# Side-chain swaps in a nanobody against an archaeal exosome protein

The target is an exosome protein, or possibly one domain of it, from unclassified Candidatus Bathyarchaeota: MHEEKLIKTAEITVFAHATEDEEKVKQAIKRIAPYEHSFEEQRLSGHYEDPITLLKSKISKKKEASDLLSNIISKLSSLDRQTLLDELPNRVDPQGNLFLRLDKQKAFNGKITLHENDPIRIKFKFQLPHKADPSLTIREYIVNLEEDET

The starting binder is a 123-residue nanobody: QVQLQESGGGLVQAGGSLRVSCAASGRGFSQYSVAWFRQAPGKEREFLAAMRLSGKTDYGDSVRGRFTISRDYAKNSVDLQLDGLRPEDTAVYYCAAGRAKGDVRRPENIVYWGQGTQVTVSS

Co-folded model of the target and the binder:
């Protein structure tokens, strides 16, 4: 799709808490993003000094980043899609980054659902046309993906 | 389903201004491109203004520079500011919505129409 060329990269970030199996958290990411991952890991301290691992993976291939967003949009419920569109001004920054937050626990089963608590965070970096409004341009991009599916 | 309802029509003197508004109800209005048309008695519907989801606008030649389309996603509303009105602008003004990939300047590509609001410009 011509619209897929607007996305340059994607970056996935998630916490693996001390009570969680880090490899299962990585598997949840691979269920929604079935590409090669080189996870960066950062050990952090949580409450009562329980270890927390910050996992990060960058998707640098434009096709993979575009396919990831397309797949997410196609698998979101109609209610979640509407919520995303209604809240786009709060999920897009002035530099053209789109931020999604997905349910980490449901991702273990391959289900894609919007969720704010302890999420899988995905940042999509868009290359926007000159002087384009970021949230409006990204809105059009997302709606065009939906119309292609129907 | 989206329902569109226009308001703000009325009688105005030539050279005056008027703001017509379109309120959308129902789900999904935020995914449609929007447009305004008008129809005078005995004439076909005339394209006036469109706004793509990206915010890009287009205007019919007869109204360019005089009419301004605006949209508020939070209020599910679309407005058309009518400035420099002339008696030939007298018509029923229609709000319209169409698919993002469709050319909403063409009436046959419109998915939802409003009921229309009468604008009458006196000499």
């Amino acid at each position: 799709m011509h619209e897929e060329k607007l996305i340059k990269t994607a970056e996935i970030t998630v916490f693996a808490h001390a009570t969680e199996d880090e490899e299962k958290v990585k598997q949840a990411i691979k269920r929604i993003a079935p590409y090669e991952h080189s996870f960066e890991e950062q050990r952090l301290s949580g409450h009562y000094e329980d270890p927390i691992t910050l996992l990060k993976s960058k998707i640098s291939k434009k096709k993979e980043a575009s396919d990831l967003l397309s797949n997410i949009i196609s698998k979101l419920s109609s209610l979640d899609r509407q919520t995303l569109l209604d809240e786009l001004p709060n999920r897009v920054d002035p530099q053209g980054n789109l931020f999604l937050r997905l349910d980490k626990q449901k991702a273990f089963n391959g289900k894609i659902t919007l969720h704010e608590n302890d999420p899988i965070r995905i940042k999509f970096k868009f290359q926007l046309p000159h002087k384009a409004d970021p949230s409006l341009t990204i809105r059009e991009y997302i709606v065009n993906l939906e119309e292609d599916e129907t | 389903q989206v329902q569109l309802q226009e308001s703000g029509g009325g009688l105005v003197q030539a050279g005056g201004s008027l703001r017509v508004s379109c309120a959308a109800s129902g789900r999904g209005f935020s995914q449609y491109s929007v447009a305004w048309f008008r129809q005078a008695p005995g004439k076909e519907r005339e394209f006036l203004a469109a706004m793509r989801l990206s915010g890009k606008t287009d205007y019919g030649d007869s109204v360019r520079g005089r009419f301004t389309i605006s949209r508020d996603y939070a209020k599910n509303s679309v407005d058309l500011q009518l400035d420099g009105l002339r008696p030939e602008d007298t018509a029923v003004y229609y709000c319209a919505a169409g698919r993002a990939k469709g050319d909403v300047r063409r009436p046959e590509n419109i998915v939802y129409w409003g009921q229309g609001t009468q604008v009458t410009v006196s000499s």

The site is helical, mixing hydrophobic target residues (Leu85, Leu136, Val143) with polar and charged ones, many of them acidic. Numbering runs sequentially along each chain and follows no antibody scheme.

In the binder's CDR1, Ser30 hydrogen-bonds to target Gln82 and Gln31 rests on target Val143. In CDR2, Leu53 lies against target Glu140 and Val143, while framework Tyr73 meets target Leu136 and Arg139. In CDR3, Arg99, Ala100 and Lys101 gather around target Glu147, and Lys101 forms a salt bridge with target Asp148.

Every structure here, like every gain, loss or tie, is computed rather than measured. Each candidate makes swaps in the best binder so far, called the reference.

## p.Lys56Val

What's the predicted binding outcome of p.Lys56Val?

An improvement. Neither side chain at this CDR2 position keeps contact with the target, but binder Gln31 now reaches target Leu85, and binder Ser54 settles against target Glu140. The benefit seems indirect, perhaps because branched valine restricts the loop's shape. This candidate becomes the reference.

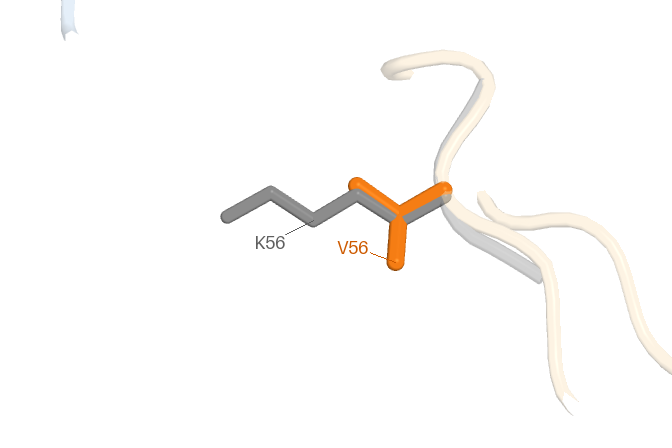
The p.Lys56Val swap, old side chain gray and new orange, with no target residue (blue in other close-ups) near enough to draw. Here and below, any dashes link polar atoms that lie close in one sampled model; the text counts only contacts that most of the models share.

## p.Gln31Arg + p.Val104Pro

How should p.Gln31Arg + p.Val104Pro rank against the reference?

Far above it, in predicted binding. Binder Arg31 keeps glutamine's contacts with target Leu85 and Val143, adds a hydrogen bond to target Gln82, and lies against target Glu146, forming a salt bridge. Arginine plausibly suits this mixed patch because its long stem covers hydrophobic surface while its charged tip reaches polar partners.

Elsewhere, binder Ala100 gains contact with target Val143, and binder Arg52 loses a salt bridge to target Glu140. CDR3 position 104 has no lasting contact before or after, though proline may still contribute. Both swaps carry forward.

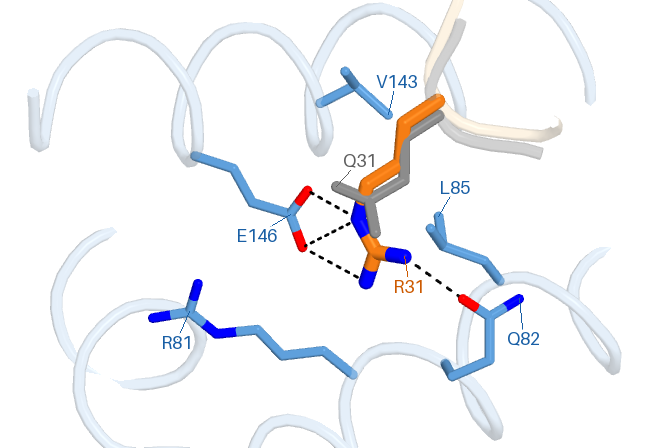
The p.Gln31Arg swap among target Arg81, Gln82, Leu85, Val143 and Glu146.

## p.Gly55Gln

Is p.Gly55Gln expected to keep, gain or lose binding?

Likely to lose a great deal. In CDR2, Gly55 only grazes target Leu136. Glutamine makes fuller contact, but binder Arg31 stops packing against target Glu146. A side chain here may displace the binder or disfavor a backbone shape that glycine allows. Gly55 stays.

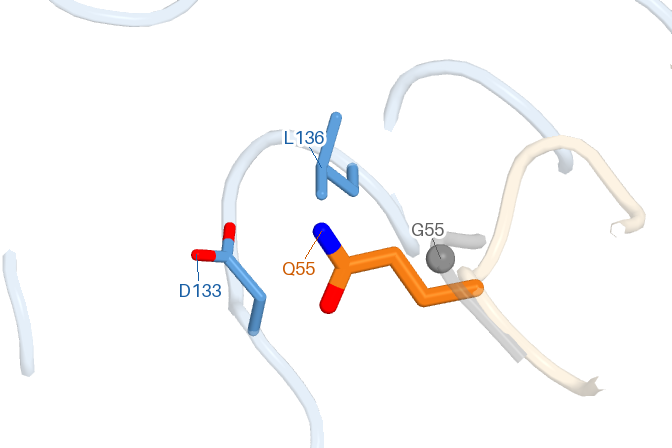
The p.Gly55Gln swap near target Asp133 and Leu136.

## p.Ser54Thr

What is the verdict on p.Ser54Thr: a help, a hindrance, or neither?

A large predicted hindrance. Threonine still rests on target Glu140, but this CDR2 position loses its backbone hydrogen bond to that residue, and binder Ser30 loses its bond to target Gln82. The extra methyl group may crowd a close fit. The swap is dropped.

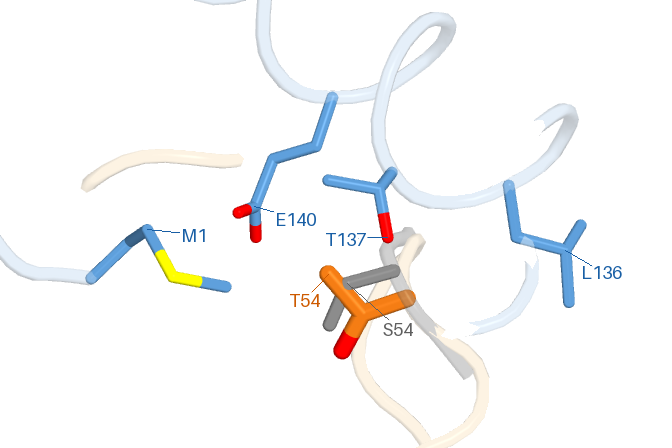
The p.Ser54Thr swap with target Met1, Leu136, Thr137 and Glu140.

## p.Arg52Lys

Does p.Arg52Lys affect how the nanobody binds?

It doesn't appear to: predicted binding is about the same. Both side chains are positive and only skim target Glu140, so little changes at this edge of CDR2. The reference keeps Arg52.

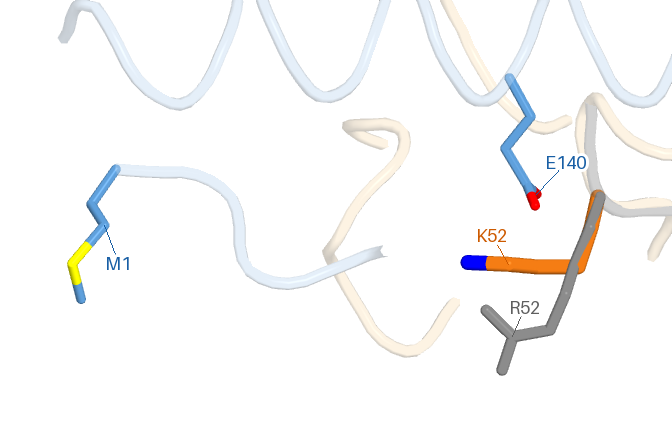
The p.Arg52Lys swap near target Met1 and Glu140.

## p.Ser33Asn + p.Ser54Ala

Is binding gained or reduced with p.Ser33Asn + p.Ser54Ala?

Gained, the prediction says. CDR1 position 33 holds no stable target contact in either form. Binder Ala54 stays against target Glu140 but lacks serine's backbone hydrogen bond. Threonine also loses that bond, which suggests that bulk better explains its poor showing. Alanine may fit more easily, although the two swaps cannot be credited separately. Both enter the reference.

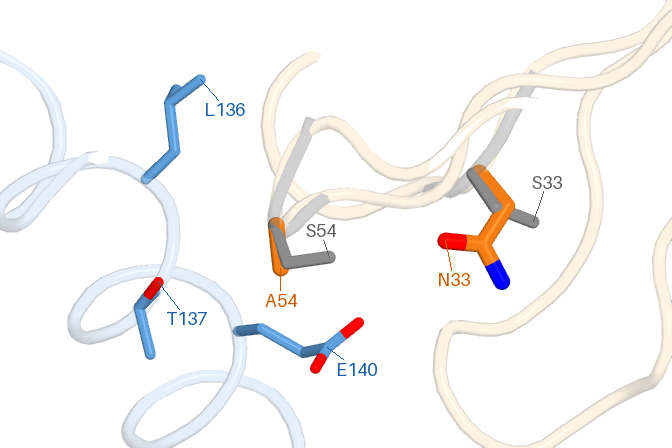
The p.Ser33Asn + p.Ser54Ala swaps with target Leu136, Thr137 and Glu140.

## p.Ser30Lys + p.Gly55Met

What's the binding outcome of p.Ser30Lys + p.Gly55Met?

A large predicted reduction. In the reference, binder Ser30 only brushes target Gln82, Leu85 and Arg139, and binder Gly55 grazes target Leu136. The candidate cannot be placed reliably, so its contacts are unknown. Lysine might be repelled by target Arg139, and methionine might repeat glutamine's difficulty at position 55. Neither is kept.

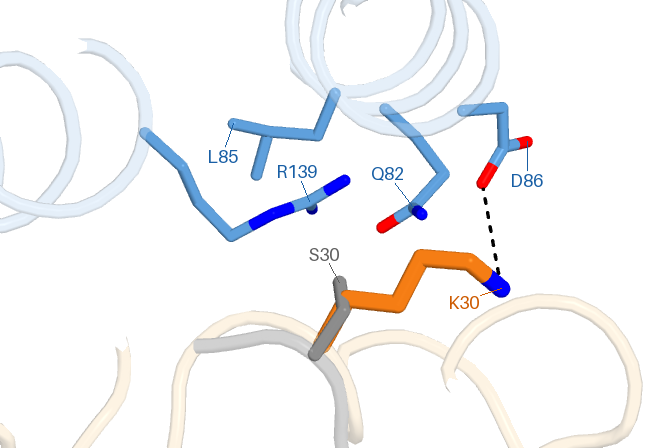
The p.Ser30Lys swap among target Gln82, Leu85, Asp86 and Arg139.

## p.Arg31Lys + p.Ala54Lys

Where should p.Arg31Lys + p.Ala54Lys rank against the reference?

Far below it in predicted binding, with no dependable bound structure. At binder position 31, lysine preserves the charge but lacks the broad tip that links target Gln82 and Glu146. At position 54, it could attract target Glu140 but may be too large. Either swap could be responsible, and the reference stands.

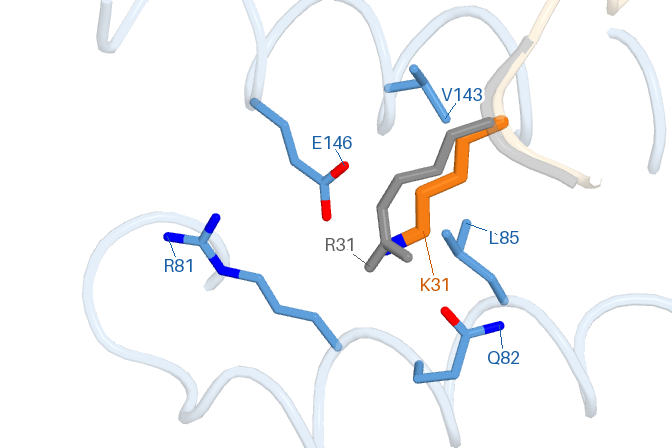
The p.Arg31Lys swap laid onto the earlier design's pose, with target Arg81, Gln82, Leu85, Val143 and Glu146.

## p.Arg31Trp + p.Ala54Ile

Should we expect p.Arg31Trp + p.Ala54Ile to keep, gain or lose binding?

A heavy loss is expected, and the binder's placement becomes uncertain. Tryptophan could cover target Leu85 and Val143 but cannot form a salt bridge with target Glu146. Isoleucine, like threonine, brings a branched side chain beside target Glu140. Both are plausible costs, and the pair is set aside.

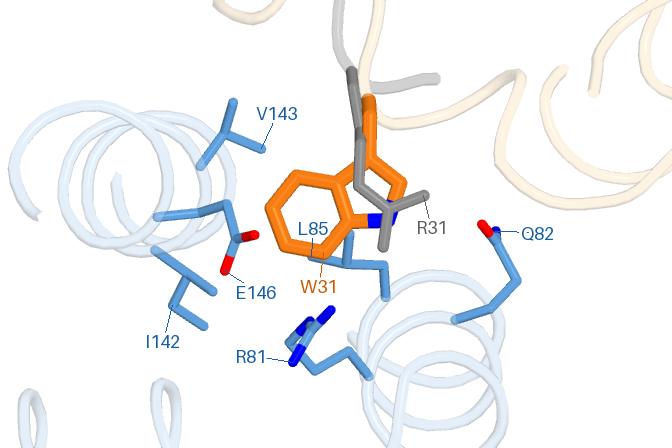
The p.Arg31Trp swap among target Arg81, Gln82, Leu85, Ile142, Val143 and Glu146.

## p.Gly55His

Is p.Gly55His a help, a hindrance, or neither?

A major hindrance to predicted binding. Histidine leans on target Leu136, which glycine hardly reaches, so the contacts alone don't explain the loss. Together with glutamine, it suggests that CDR2 needs glycine's small size or backbone freedom here. Gly55 remains.

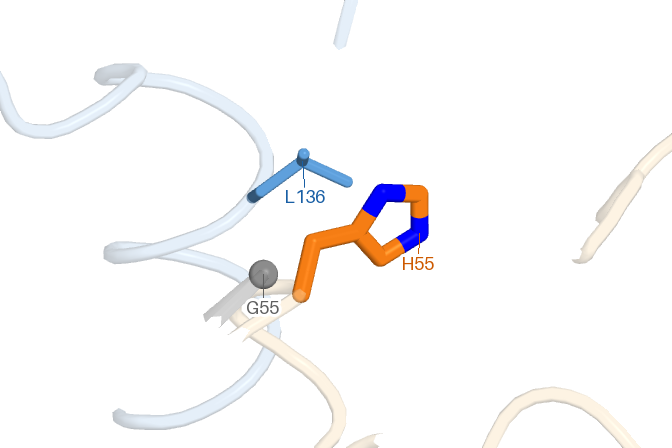
The p.Gly55His swap beside target Leu136.

## p.Arg52Ser

Does p.Arg52Ser make a difference to binding?

Apparently not: the prediction hardly moves. Serine, like arginine, makes only glancing contact with target Glu140. Removing both length and charge has little effect, so binder position 52 seems to carry little of this interface. The reference is unchanged.

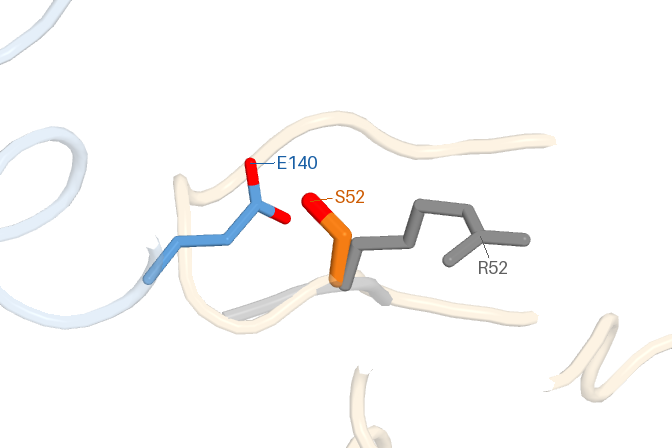
The p.Arg52Ser swap beside target Glu140.

## p.Leu53Gly

Is binding gained or reduced with p.Leu53Gly?

Sharply reduced in the prediction, which yields no trustworthy complex. Binder Leu53 lies across target Glu140 and Val143. Glycine removes that hydrophobic side chain and may also loosen CDR2. Because this swap comes alone, it points to leucine as an anchor, and Leu53 stays.

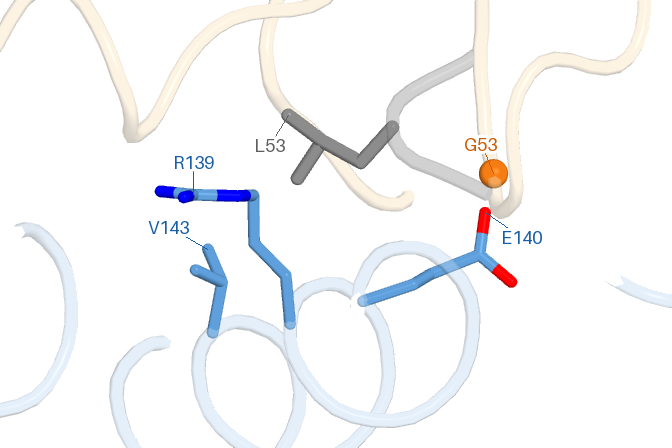
The p.Leu53Gly swap laid onto the earlier design's pose, with target Arg139, Glu140 and Val143.

## p.Leu53Phe + p.Ala100Gln

What happens to binding with p.Leu53Phe + p.Ala100Gln?

A large computed reduction, leaving the new contacts unresolved. In the reference, binder Leu53 and Ala100 both meet target Val143, and the Ala100 backbone hydrogen-bonds to target Glu147. Larger side chains may overcrowd this meeting of CDR2 and CDR3, though neither swap can be singled out. Both are dropped.

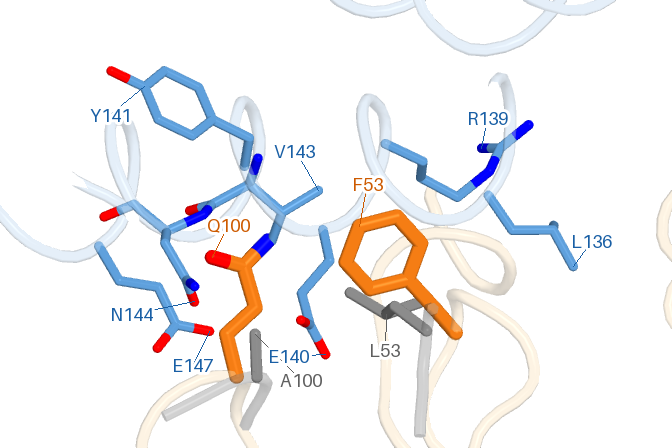
The p.Leu53Phe + p.Ala100Gln swaps laid onto the earlier design's pose, with target residues including Glu140, Val143, Asn144 and Glu147.

## p.Gly28Arg + p.Arg52Lys

How does p.Gly28Arg + p.Arg52Lys rank against the reference?

Roughly level in predicted binding. Binder positions 28, in CDR1, and 52 still only brush target Gln82 and Glu140, respectively. Binder Arg27 gains packing and a backbone hydrogen bond with target Gln82, plus a salt bridge to target Asp86. Why these additions bring no clear benefit is not evident. Neither swap carries forward.

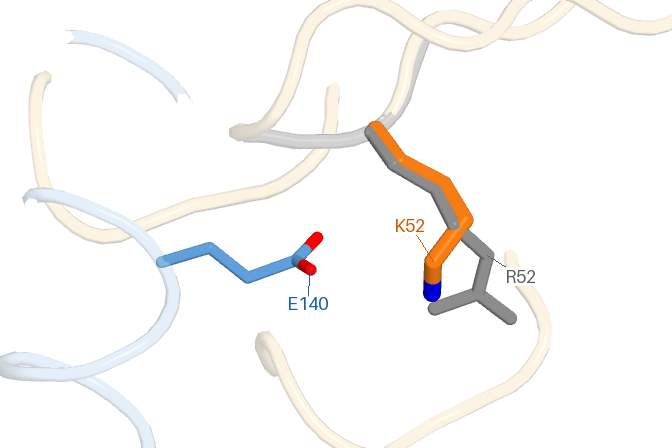
The p.Arg52Lys swap beside target Glu140.

## p.Arg31Lys

Is p.Arg31Lys on its own expected to keep, gain or lose binding?

It is expected to lose substantially. Lysine retains contact with target Leu85 and Val143 and the salt bridge to target Glu146. However, it loses the hydrogen bond to target Gln82 and the close packing against Glu146, while binder Ala100 slips off target Val143. Charge alone seems insufficient: arginine's flat, branched tip probably serves several partners at once. Arg31 stays.

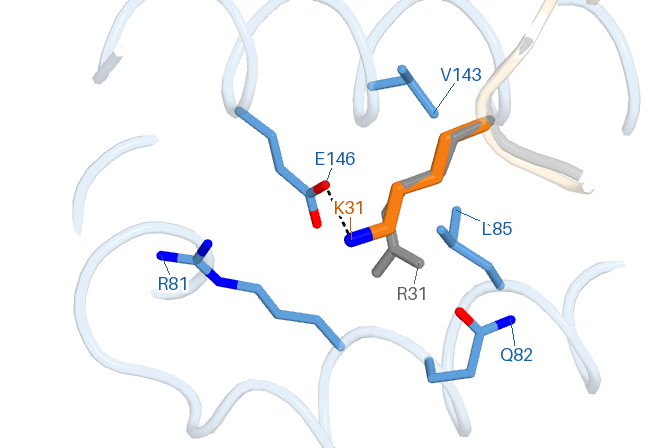
The p.Arg31Lys swap among target Arg81, Gln82, Leu85, Val143 and Glu146.

## p.Arg31Gln + p.Leu53Met

Would you call p.Arg31Gln + p.Leu53Met a help, a hindrance, or neither?

A severe predicted hindrance, with no reliable docking arrangement. Neutral glutamine cannot keep the salt bridge to target Glu146, and flexible methionine may fit target Glu140 and Val143 less snugly than leucine. Their separate effects are unknown, and the reference holds.

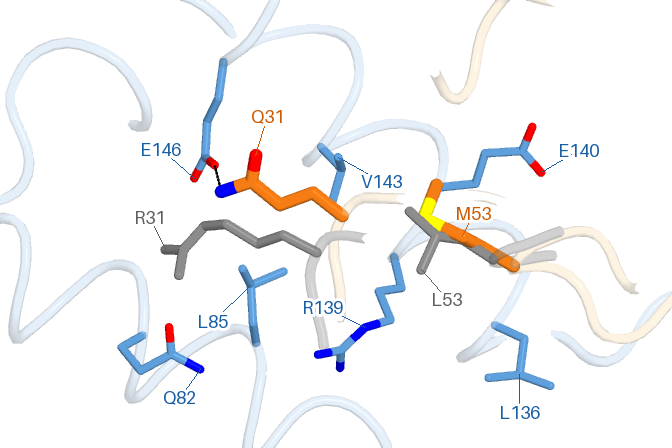
The p.Arg31Gln + p.Leu53Met swaps with target residues including Gln82, Leu85, Glu140, Val143 and Glu146.

## p.Arg31Gln + p.Arg106Asn

Is binding gained or reduced with p.Arg31Gln + p.Arg106Asn?

Greatly reduced, as modelled, and the complex is too uncertain to read. Binder Arg106, in CDR3, has no persistent target contact in the reference, so losing Arg31's network is the likelier cause. Still, the starting design docks with Gln31, and an indirect role for Arg106 remains possible. Neither swap is kept.

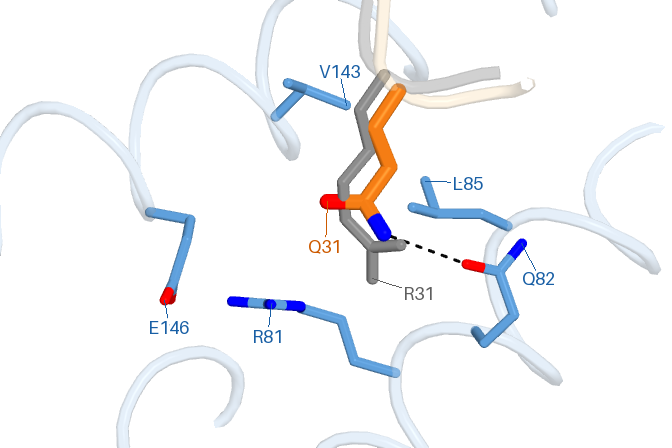
The p.Arg31Gln swap among target Arg81, Gln82, Leu85, Val143 and Glu146.

## What the target wants from a binder

The best design carries p.Gln31Arg + p.Ser33Asn + p.Ser54Ala + p.Lys56Val + p.Val104Pro. It ranks far above the start in predicted binding, and its interface is modelled with confidence.

Its sequence is: QVQLQESGGGLVQAGGSLRVSCAASGRGFSRYNVAWFRQAPGKEREFLAAMRLAGVTDYGDSVRGRFTISRDYAKNSVDLQLDGLRPEDTAVYYCAAGRAKGDPRRPENIVYWGQGTQVTVSS

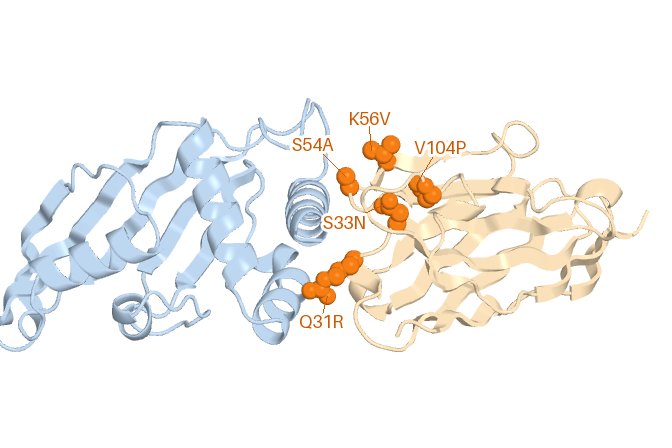
The final complex, target pale blue and binder pale orange, with side chains that differ from the start as orange spheres.

The predictions favor arginine at binder position 31, covering target Leu85 and Val143 while bonding to target Gln82 and Glu146. In CDR2, they favor leucine at 53 against target Glu140 and Val143, a small residue such as alanine at 54, and glycine at 55. Binder Val56 appears to help indirectly, whereas Asn33 and Pro104 are never assessed alone.

The rest of the modelled interface comes from residues present at the start. Aromatic binder Tyr73 rests on target Leu136 and Arg139. Positive binder Arg99 and Lys101 pair with target Glu147 and Asp148, respectively, and small binder Ala100 fits against target Val143. None is varied alone, so the case for them rests on their contacts.

The predictions argue against replacing binder Arg31, even with lysine, stripping the side chain from Leu53, or adding bulk at 54 or 55. Position 52 tolerates lysine or serine without benefit. Extra contacts are not enough to justify a swap, since they can accompany unchanged or much weaker predicted binding.